The site on this response regulator from an unclassified Sphingomonas posed a problem of mixed chemistry. Aromatic and aliphatic side chains lay along a helix beside charged glutamate and arginine, with a proline-containing loop nearby. A binder had to cover the greasy surface without stranding polar groups away from water.

The target sequence was: MNAIFPEGALNGCRTLIVEDEYFIAVLLERSLQDQGANIVASLGRLSDALEFARSDGFSADAALVDVNLDGEMSFALIDQLISRSVPVILLSGYDKHLLPTRFAALPQLQKPASMPQVIAAVRDAASVSSNRSE

The starting design, a 66-residue minibinder with three helices, was: SKEEVIEQFRRQIREFNRYFSENPGASPEEKDRRFQAIRDWFLVNYKEVSGDGEEAEEVFSRYLLQ

Here is the predicted structure of the unmutated complex.
Amino acid sequence: MNAIFPEGALNGCRTLIVEDEYFIAVLLERSLQDQGANIVASLGRLSDALEFARSDGFSADAALVDVNLDGEMSFALIDQLISRSVPVILLSGYDKHLLPTRFAALPQLQKPASMPQVIAAVRDAASVSSNRSE
Amino acid sequence: SKEEVIEQFRRQIREFNRYFSENPGASPEEKDRRFQAIRDWFLVNYKEVSGDGEEAEEVFSRYLLQ
Repeated sequence: MNAIFPEGALNGCRTLIVEDEYFIAVLLERSLQDQGANIVASLGRLSDALEFARSDGFSADAALVDVNLDGEMSFALIDQLISRSVPVILLSGYDKHLLPTRFAALPQLQKPASMPQVIAAVRDAASVSSNRSE
Repeated sequence: SKEEVIEQFRRQIREFNRYFSENPGASPEEKDRRFQAIRDWFLVNYKEVSGDGEEAEEVFSRYLLQ
């Protein structure tokens, strides 16, 4: 990977990360930032993420959300993000079969996922958001 | 062995997660520094036992997103 892309795959993409394992969250932050993304927040607890997503100042071009946050399903957060017209990419593991059908059309990355897959999913989601702003 | 490096890596990650769980006031800079130290340690040591730095990078990334 070329760490210096003039056009960067995620240049300027305002990205929310919701992941409860601190080490994984940092990996995601650094990898997306290397592609030019602006990480608006990186949150590990569902309650903190809900509060952030409900705030008047909240804005994002894409959200990368783990379905299972330390044993709590992030369904309410996903609903909140959809209501704010924020594209959501789901990280799912063993729990994908528990996903409510209303989320079936959302992009999903099955764990284990590669970082190129994550970057591509965020880029595609952000592209949809950009088109909407026109 | 690869197994021993991976086991030590897992231990370092558990300690990382425990540290920041127990230290909510820790700075983002400290978190980045500790992350980089673990990543550098893994890449060096896994390459040493595997002979393959590209494999080390693949294992680092894939192993964490499970």

All structures and outcomes here were computed, and none was checked by experiment. A script chose the substitutions and made each trial on the best design so far, called the template, which was replaced only when a variant improved on it.

## Trial 1: I13D

The I13D variant looked like a far worse predicted binder than the template. Isoleucine 13, on the binder's first helix, had rested against the target's F23, and with aspartate there the binder could not be placed reliably. Burying a carboxylate against a phenyl ring was probably too costly.

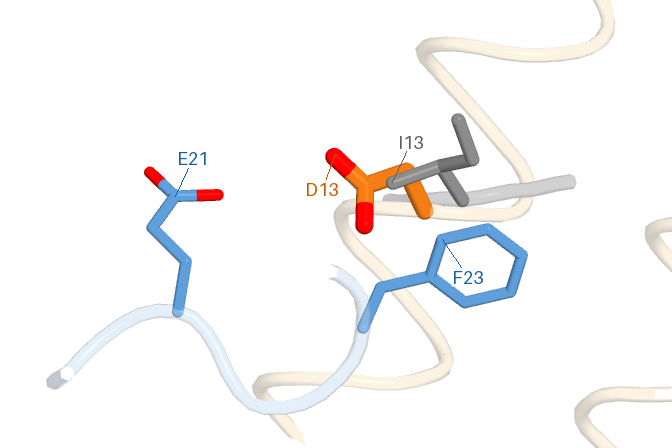
The I13D substitution near target E21 and F23, with the old side chain gray, the new one orange and target residues blue. The close-ups each come from a single predicted structure, whose polar contacts are dashed; a bond that most other predictions lack is treated as absent in the text.

## Trial 2: F35D

With F35D, predicted binding came out far weaker than for the template. From the second helix, the binder's F35 had spanned target F23, V26, L27 and R30. The variant had no dependable docking, presumably because a short, charged side chain could not cover that largely nonpolar patch.

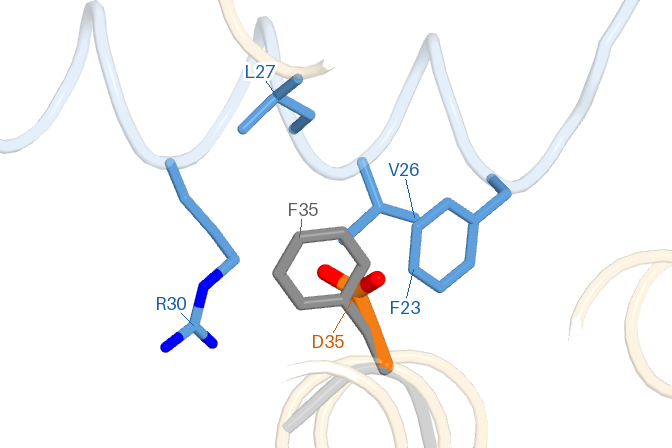
F35D with target F23, V26, L27 and R30, the variant overlaid on the earlier design's pose.

## Trial 3: F16L

The predicted change in binding for F16L was a large decrease. F16, on the binder's first helix, had touched both Y22 and F23 of the target, and leucine left the arrangement of the complex uncertain. Hydrophobicity alone was apparently not enough beside those two rings.

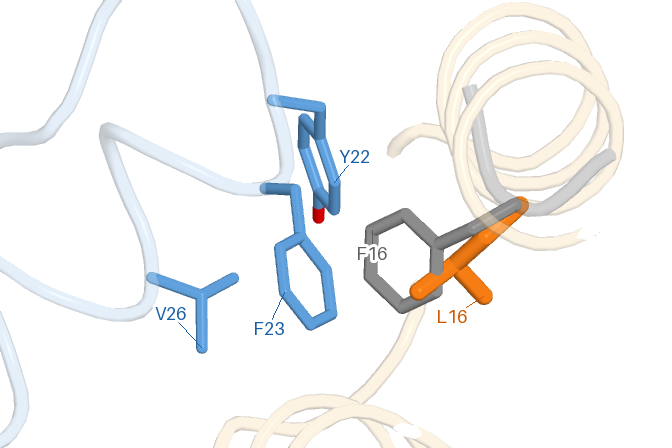
F16L beside target Y22, F23 and V26.

## Trial 4: F35S

In the prediction, F35S made a worse binder than the template. Serine still reached target F23 and V26 but not L27 or R30, and the binder's F60 also came away from F23. The loss was milder than with aspartate, suggesting that removing the ring carried one cost and adding a charge another.

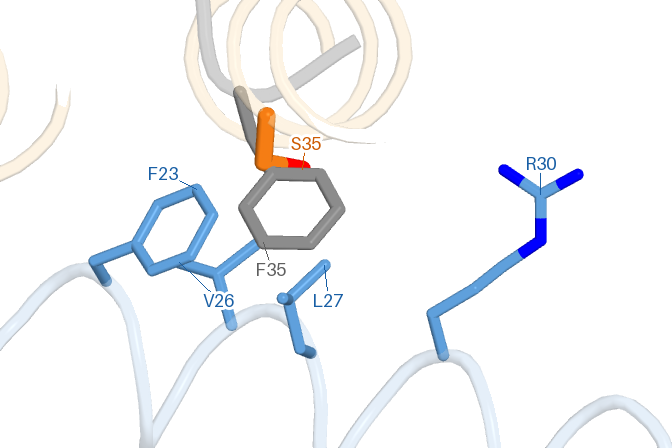
F35S among target F23, V26, L27 and R30.

## Trial 5: I13M

With I13M, modelled binding was far weaker than for the template. Where isoleucine had leaned on target F23, methionine gave no trustworthy complex. Since methionine is also nonpolar, charge could not be the whole story at this position, and the compact, branched shape of isoleucine probably mattered.

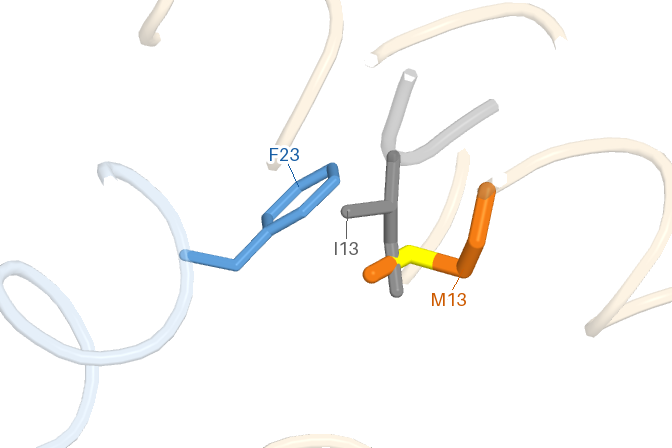
I13M next to target F23.

## Trial 6: L64K

For L64K, the calculation showed essentially no change in binding, and the template was kept. Leucine 64, on the binder's third helix, had contacted target F23 and L27. Lysine lay against target P112 instead, while the binder's L65 lost touch with A113. Either the leucine contributed little or the new contact made up for it.

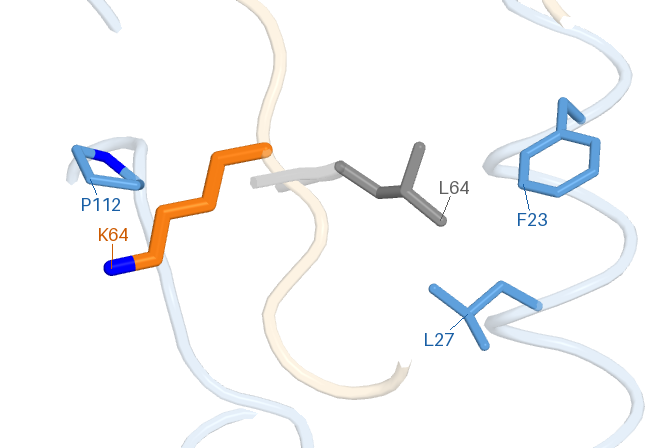
L64K with target F23, L27 and P112.

## Trial 7: I13L

The I13L variant was predicted to be a much poorer binder than the template. Isoleucine's contact with target F23 gave way to a complex with no well-defined geometry. Leucine has the same atoms but branches one carbon farther out, so the result pointed to a strict requirement for shape.

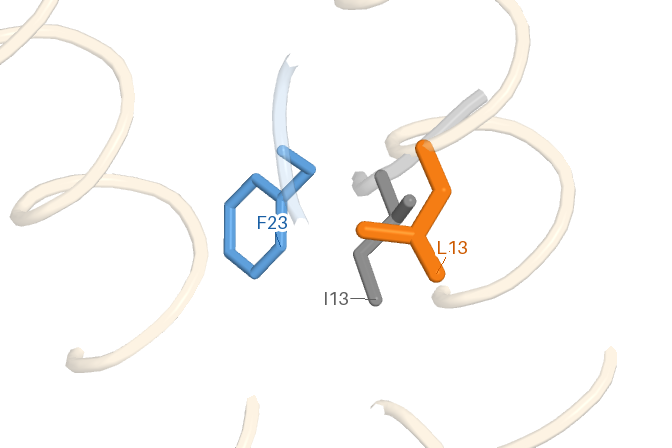
I13L alongside target F23.

## Trial 8: I38F

With I38F, computed binding fell far below the template's. I38, on the binder's second helix, had been another neighbour of target F23, and the variant found no convincing placement. A rigid, bulkier ring may have crowded the space that the target's phenylalanine occupied.

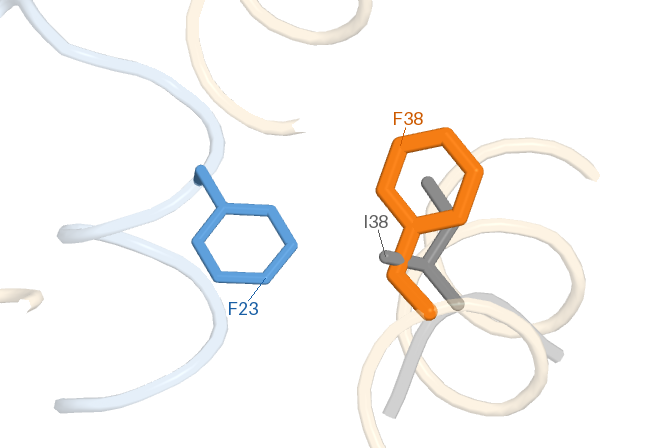
I38F near target F23.

## Trial 9: D32Y and R62V

The predicted effect of D32Y and R62V together was an increase in binding, and both entered the template. On the second helix, D32 had only grazed target R30, whereas tyrosine lay against V26, E29 and R30 and hydrogen-bonded to E29. On the third, R62 had brushed target P112, and valine made no lasting contact. Elsewhere, binder S21 picked up target Y22, while binder F35 let go of R30.

Tyrosine seemed well suited to this mixed surface, offering a ring for the nonpolar atoms and a hydroxyl for the glutamate. Neither substitution was tried alone, however, so the gain belonged to the pair.

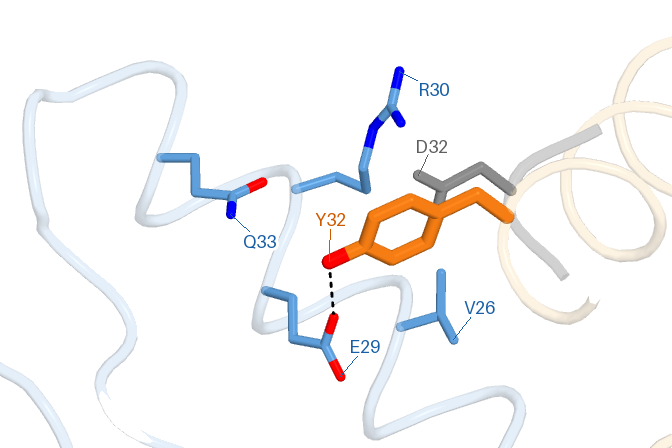
D32Y with target V26, E29, R30 and Q33.

## Trial 10: L64G

The L64G variant looked like a better binder in the model and became the template. Leucine's packing against target F23 and L27 dwindled to glancing contacts with F23, I24 and L27. The binder's neighbouring L65 gained target L28, though its S21 lost Y22. Glycine may have given the end of the third helix the room or flexibility to seat L65 better.

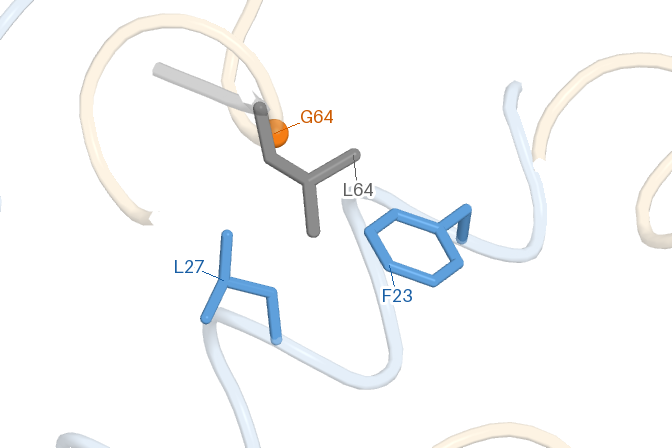
L64G beside target F23 and L27.

## Trial 11: Q66I

With Q66I, predicted binding came out weaker than for the template. The binder's last residue, just beyond the third helix, rested on target P112 whether it was glutamine or isoleucine. The contacts therefore did not explain the loss.

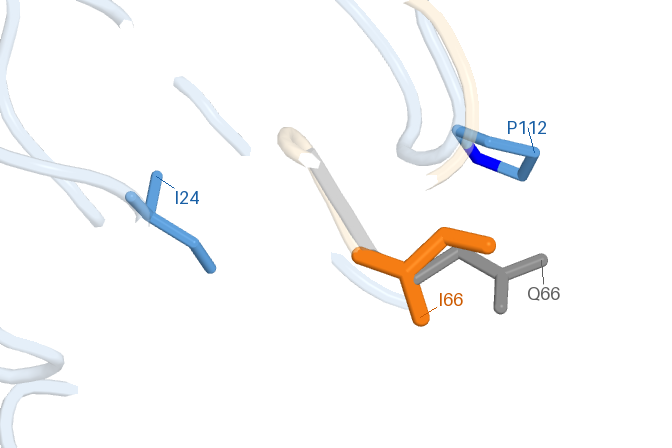
Q66I near target I24 and P112.

## Trial 12: F60Y

For F60Y, the computed change in binding was a steep drop. Phenylalanine 60, on the binder's third helix, had met target F23, but tyrosine met L27 instead. The added hydroxyl probably fitted poorly in these nonpolar surroundings and displaced the ring from its partner.

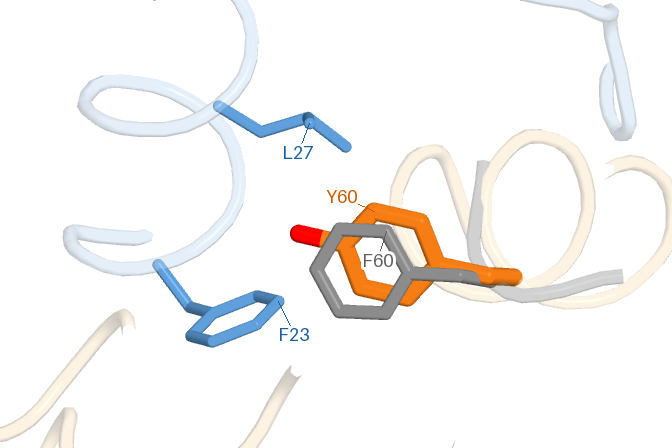
F60Y with target F23 and L27.

## Trial 13: I13L on the updated template

The I13L variant, now carrying Y32, V62 and G64, again looked like a far worse predicted binder than its template. As before, replacing the isoleucine that touched target F23 left no reliable docking. The changes elsewhere had evidently not relaxed the demands on this position.

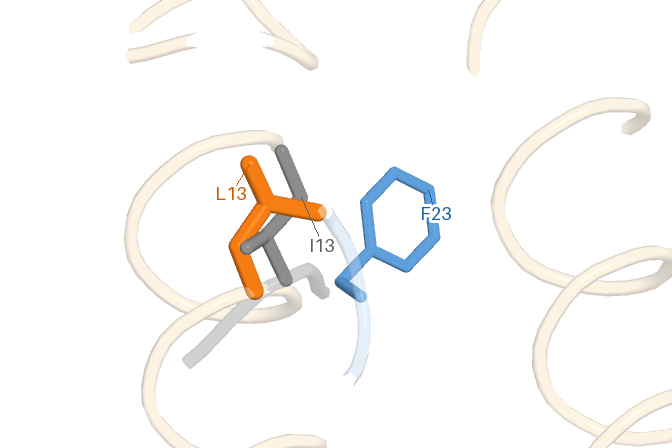
I13L on the updated template, beside target F23.

## Trial 14: F16M

With F16M, modelled binding was much weaker than for the template. Methionine kept the contacts with target Y22 and F23, and binder N17 even gained one with E21, so the list of neighbours did not account for the drop. Taken with F16L, the result suggested that a flat aromatic face fitted against those rings in a way that neither replacement could.

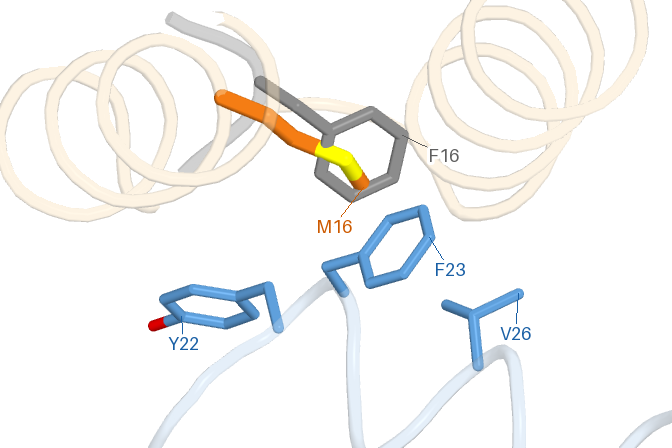
F16M among target Y22, F23 and V26.

## Trial 15: F9L and K31Q

The predicted change for F9L with K31Q was a large loss of binding. F9, on the first helix, had touched target F23, and K31, on the second, had lain against V26. Neither replacement held a consistent contact, and the binder docked differently. Both side chains had less reach, which may have mattered, but the damage could not be assigned to either alone.

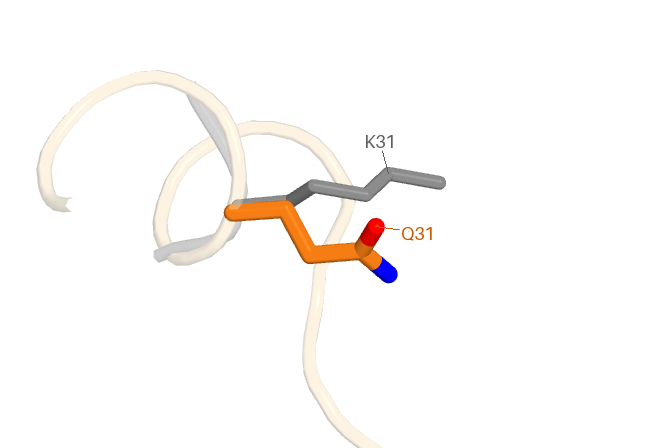
K31Q, with the old binder overlaid on the new pose and no target residue close enough to be drawn.

## Trial 16: Y32W

The Y32W variant was modelled as a poorer binder than the template. Tryptophan preserved tyrosine's packing against target V26 and R30 but lost the hydrogen bond to E29. This suggested that the hydroxyl did useful work, and that the indole's own donor was not positioned to take over.

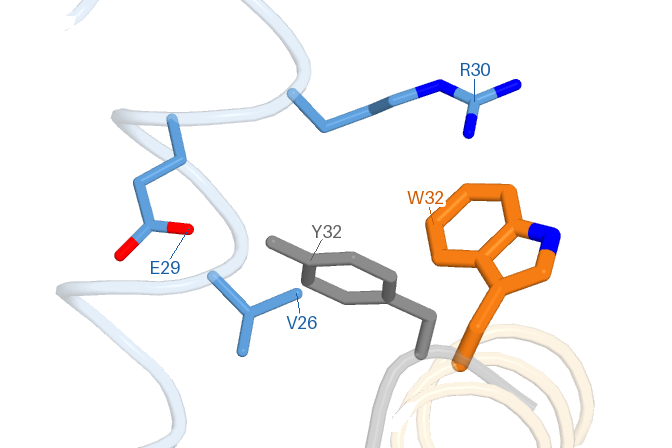
Y32W with target V26, E29 and R30.

## Trial 17: F60V

With F60V, computed binding came out far weaker than for the template. Valine gave up phenylalanine's contact with target F23 and found no stable substitute. Binder N17 and S21 gained target E21 and Y22, respectively, while binder Y32 lost R30 and L65 lost L27. As with F60Y, a large loss accompanied separation from F23, and here the side chain was probably just too short.

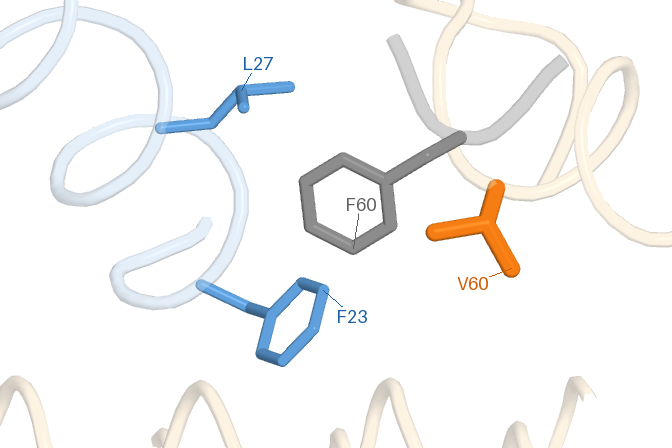
F60V near target F23 and L27.

## Trial 18: S61N

For S61N, the prediction was an increase in binding, and the substitution was carried into the template. At this third-helix position, serine and asparagine both only skimmed target L27 and M115. No new contact appeared to explain the improvement.

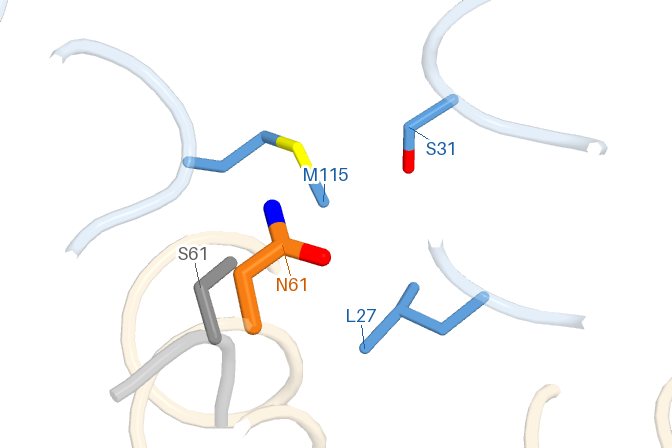
S61N with target L27, S31 and M115.

## Trial 19: N61I

The N61I variant looked like a worse predicted binder than the template. Where asparagine had hardly reached target L27 and M115, isoleucine settled against S114 and M115. Binder F16 also gained target V26, and L65 gained A113. The extra contacts did not help, perhaps because a polar side chain suited this margin of the interface better.

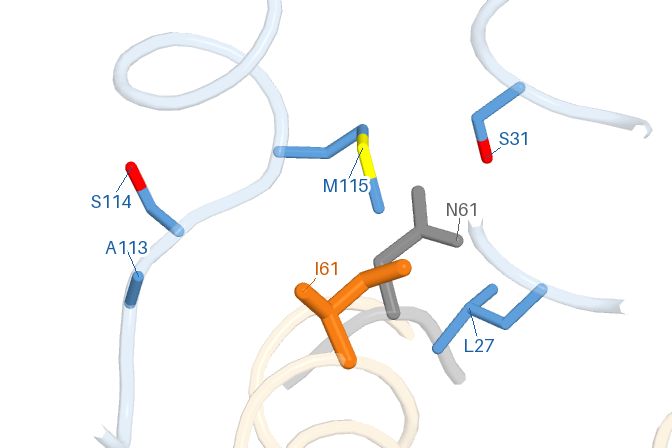
N61I among target L27, S31, A113, S114 and M115.

## The resulting design

The best design overall was the one from trial 18, carrying D32Y, S61N, R62V and L64G. It was predicted to bind far better than the starting design, with a confidently modelled interface.

Its sequence was: SKEEVIEQFRRQIREFNRYFSENPGASPEEKYRRFQAIRDWFLVNYKEVSGDGEEAEEVFNVYGLQ

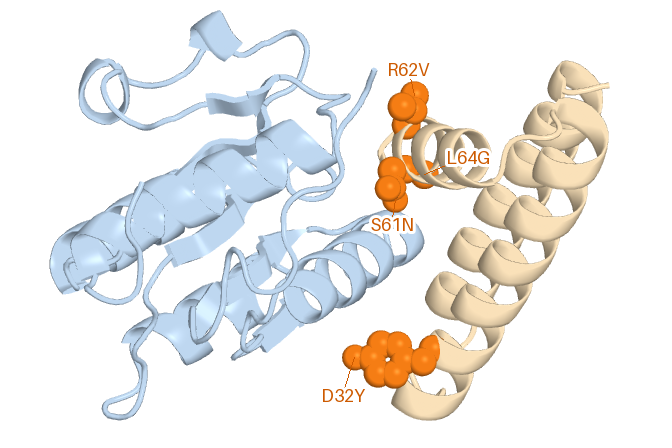
The whole final complex, with the target pale blue, the binder pale orange and the side chains that differ from the start as orange spheres.

## What this target wanted from a binder

Above all, the predictions favored a closely fitted nonpolar pocket around target F23, built from the binder's F9, I13, F16, F35, I38 and F60. Position 13 preferred isoleucine even over leucine or methionine, positions 16, 35 and 60 preferred phenylalanine to every alternative tried, and position 38 did not accept enlargement to a ring. Nearby, binder N17 hydrogen-bonded to the backbone of target Y22 and F23, and binder F20 covered Y22, though neither position was varied. Binder F9 and K31, the latter against target V26, were tested only together and were best left in place.

Around that pocket, the predictions favored tyrosine at binder position 32, where it could both cover target V26 and hydrogen-bond to E29. Toward the binder's C-terminus they favored asparagine at 61, glycine at 64 and glutamine over isoleucine at 66, with L65 spread across target L27, L28, S114 and M115. The things to avoid were charged or hydroxyl-bearing side chains in the pocket, changes to the size or branching of its lining, and hydrophobic substitutions at the margin made merely to add contact.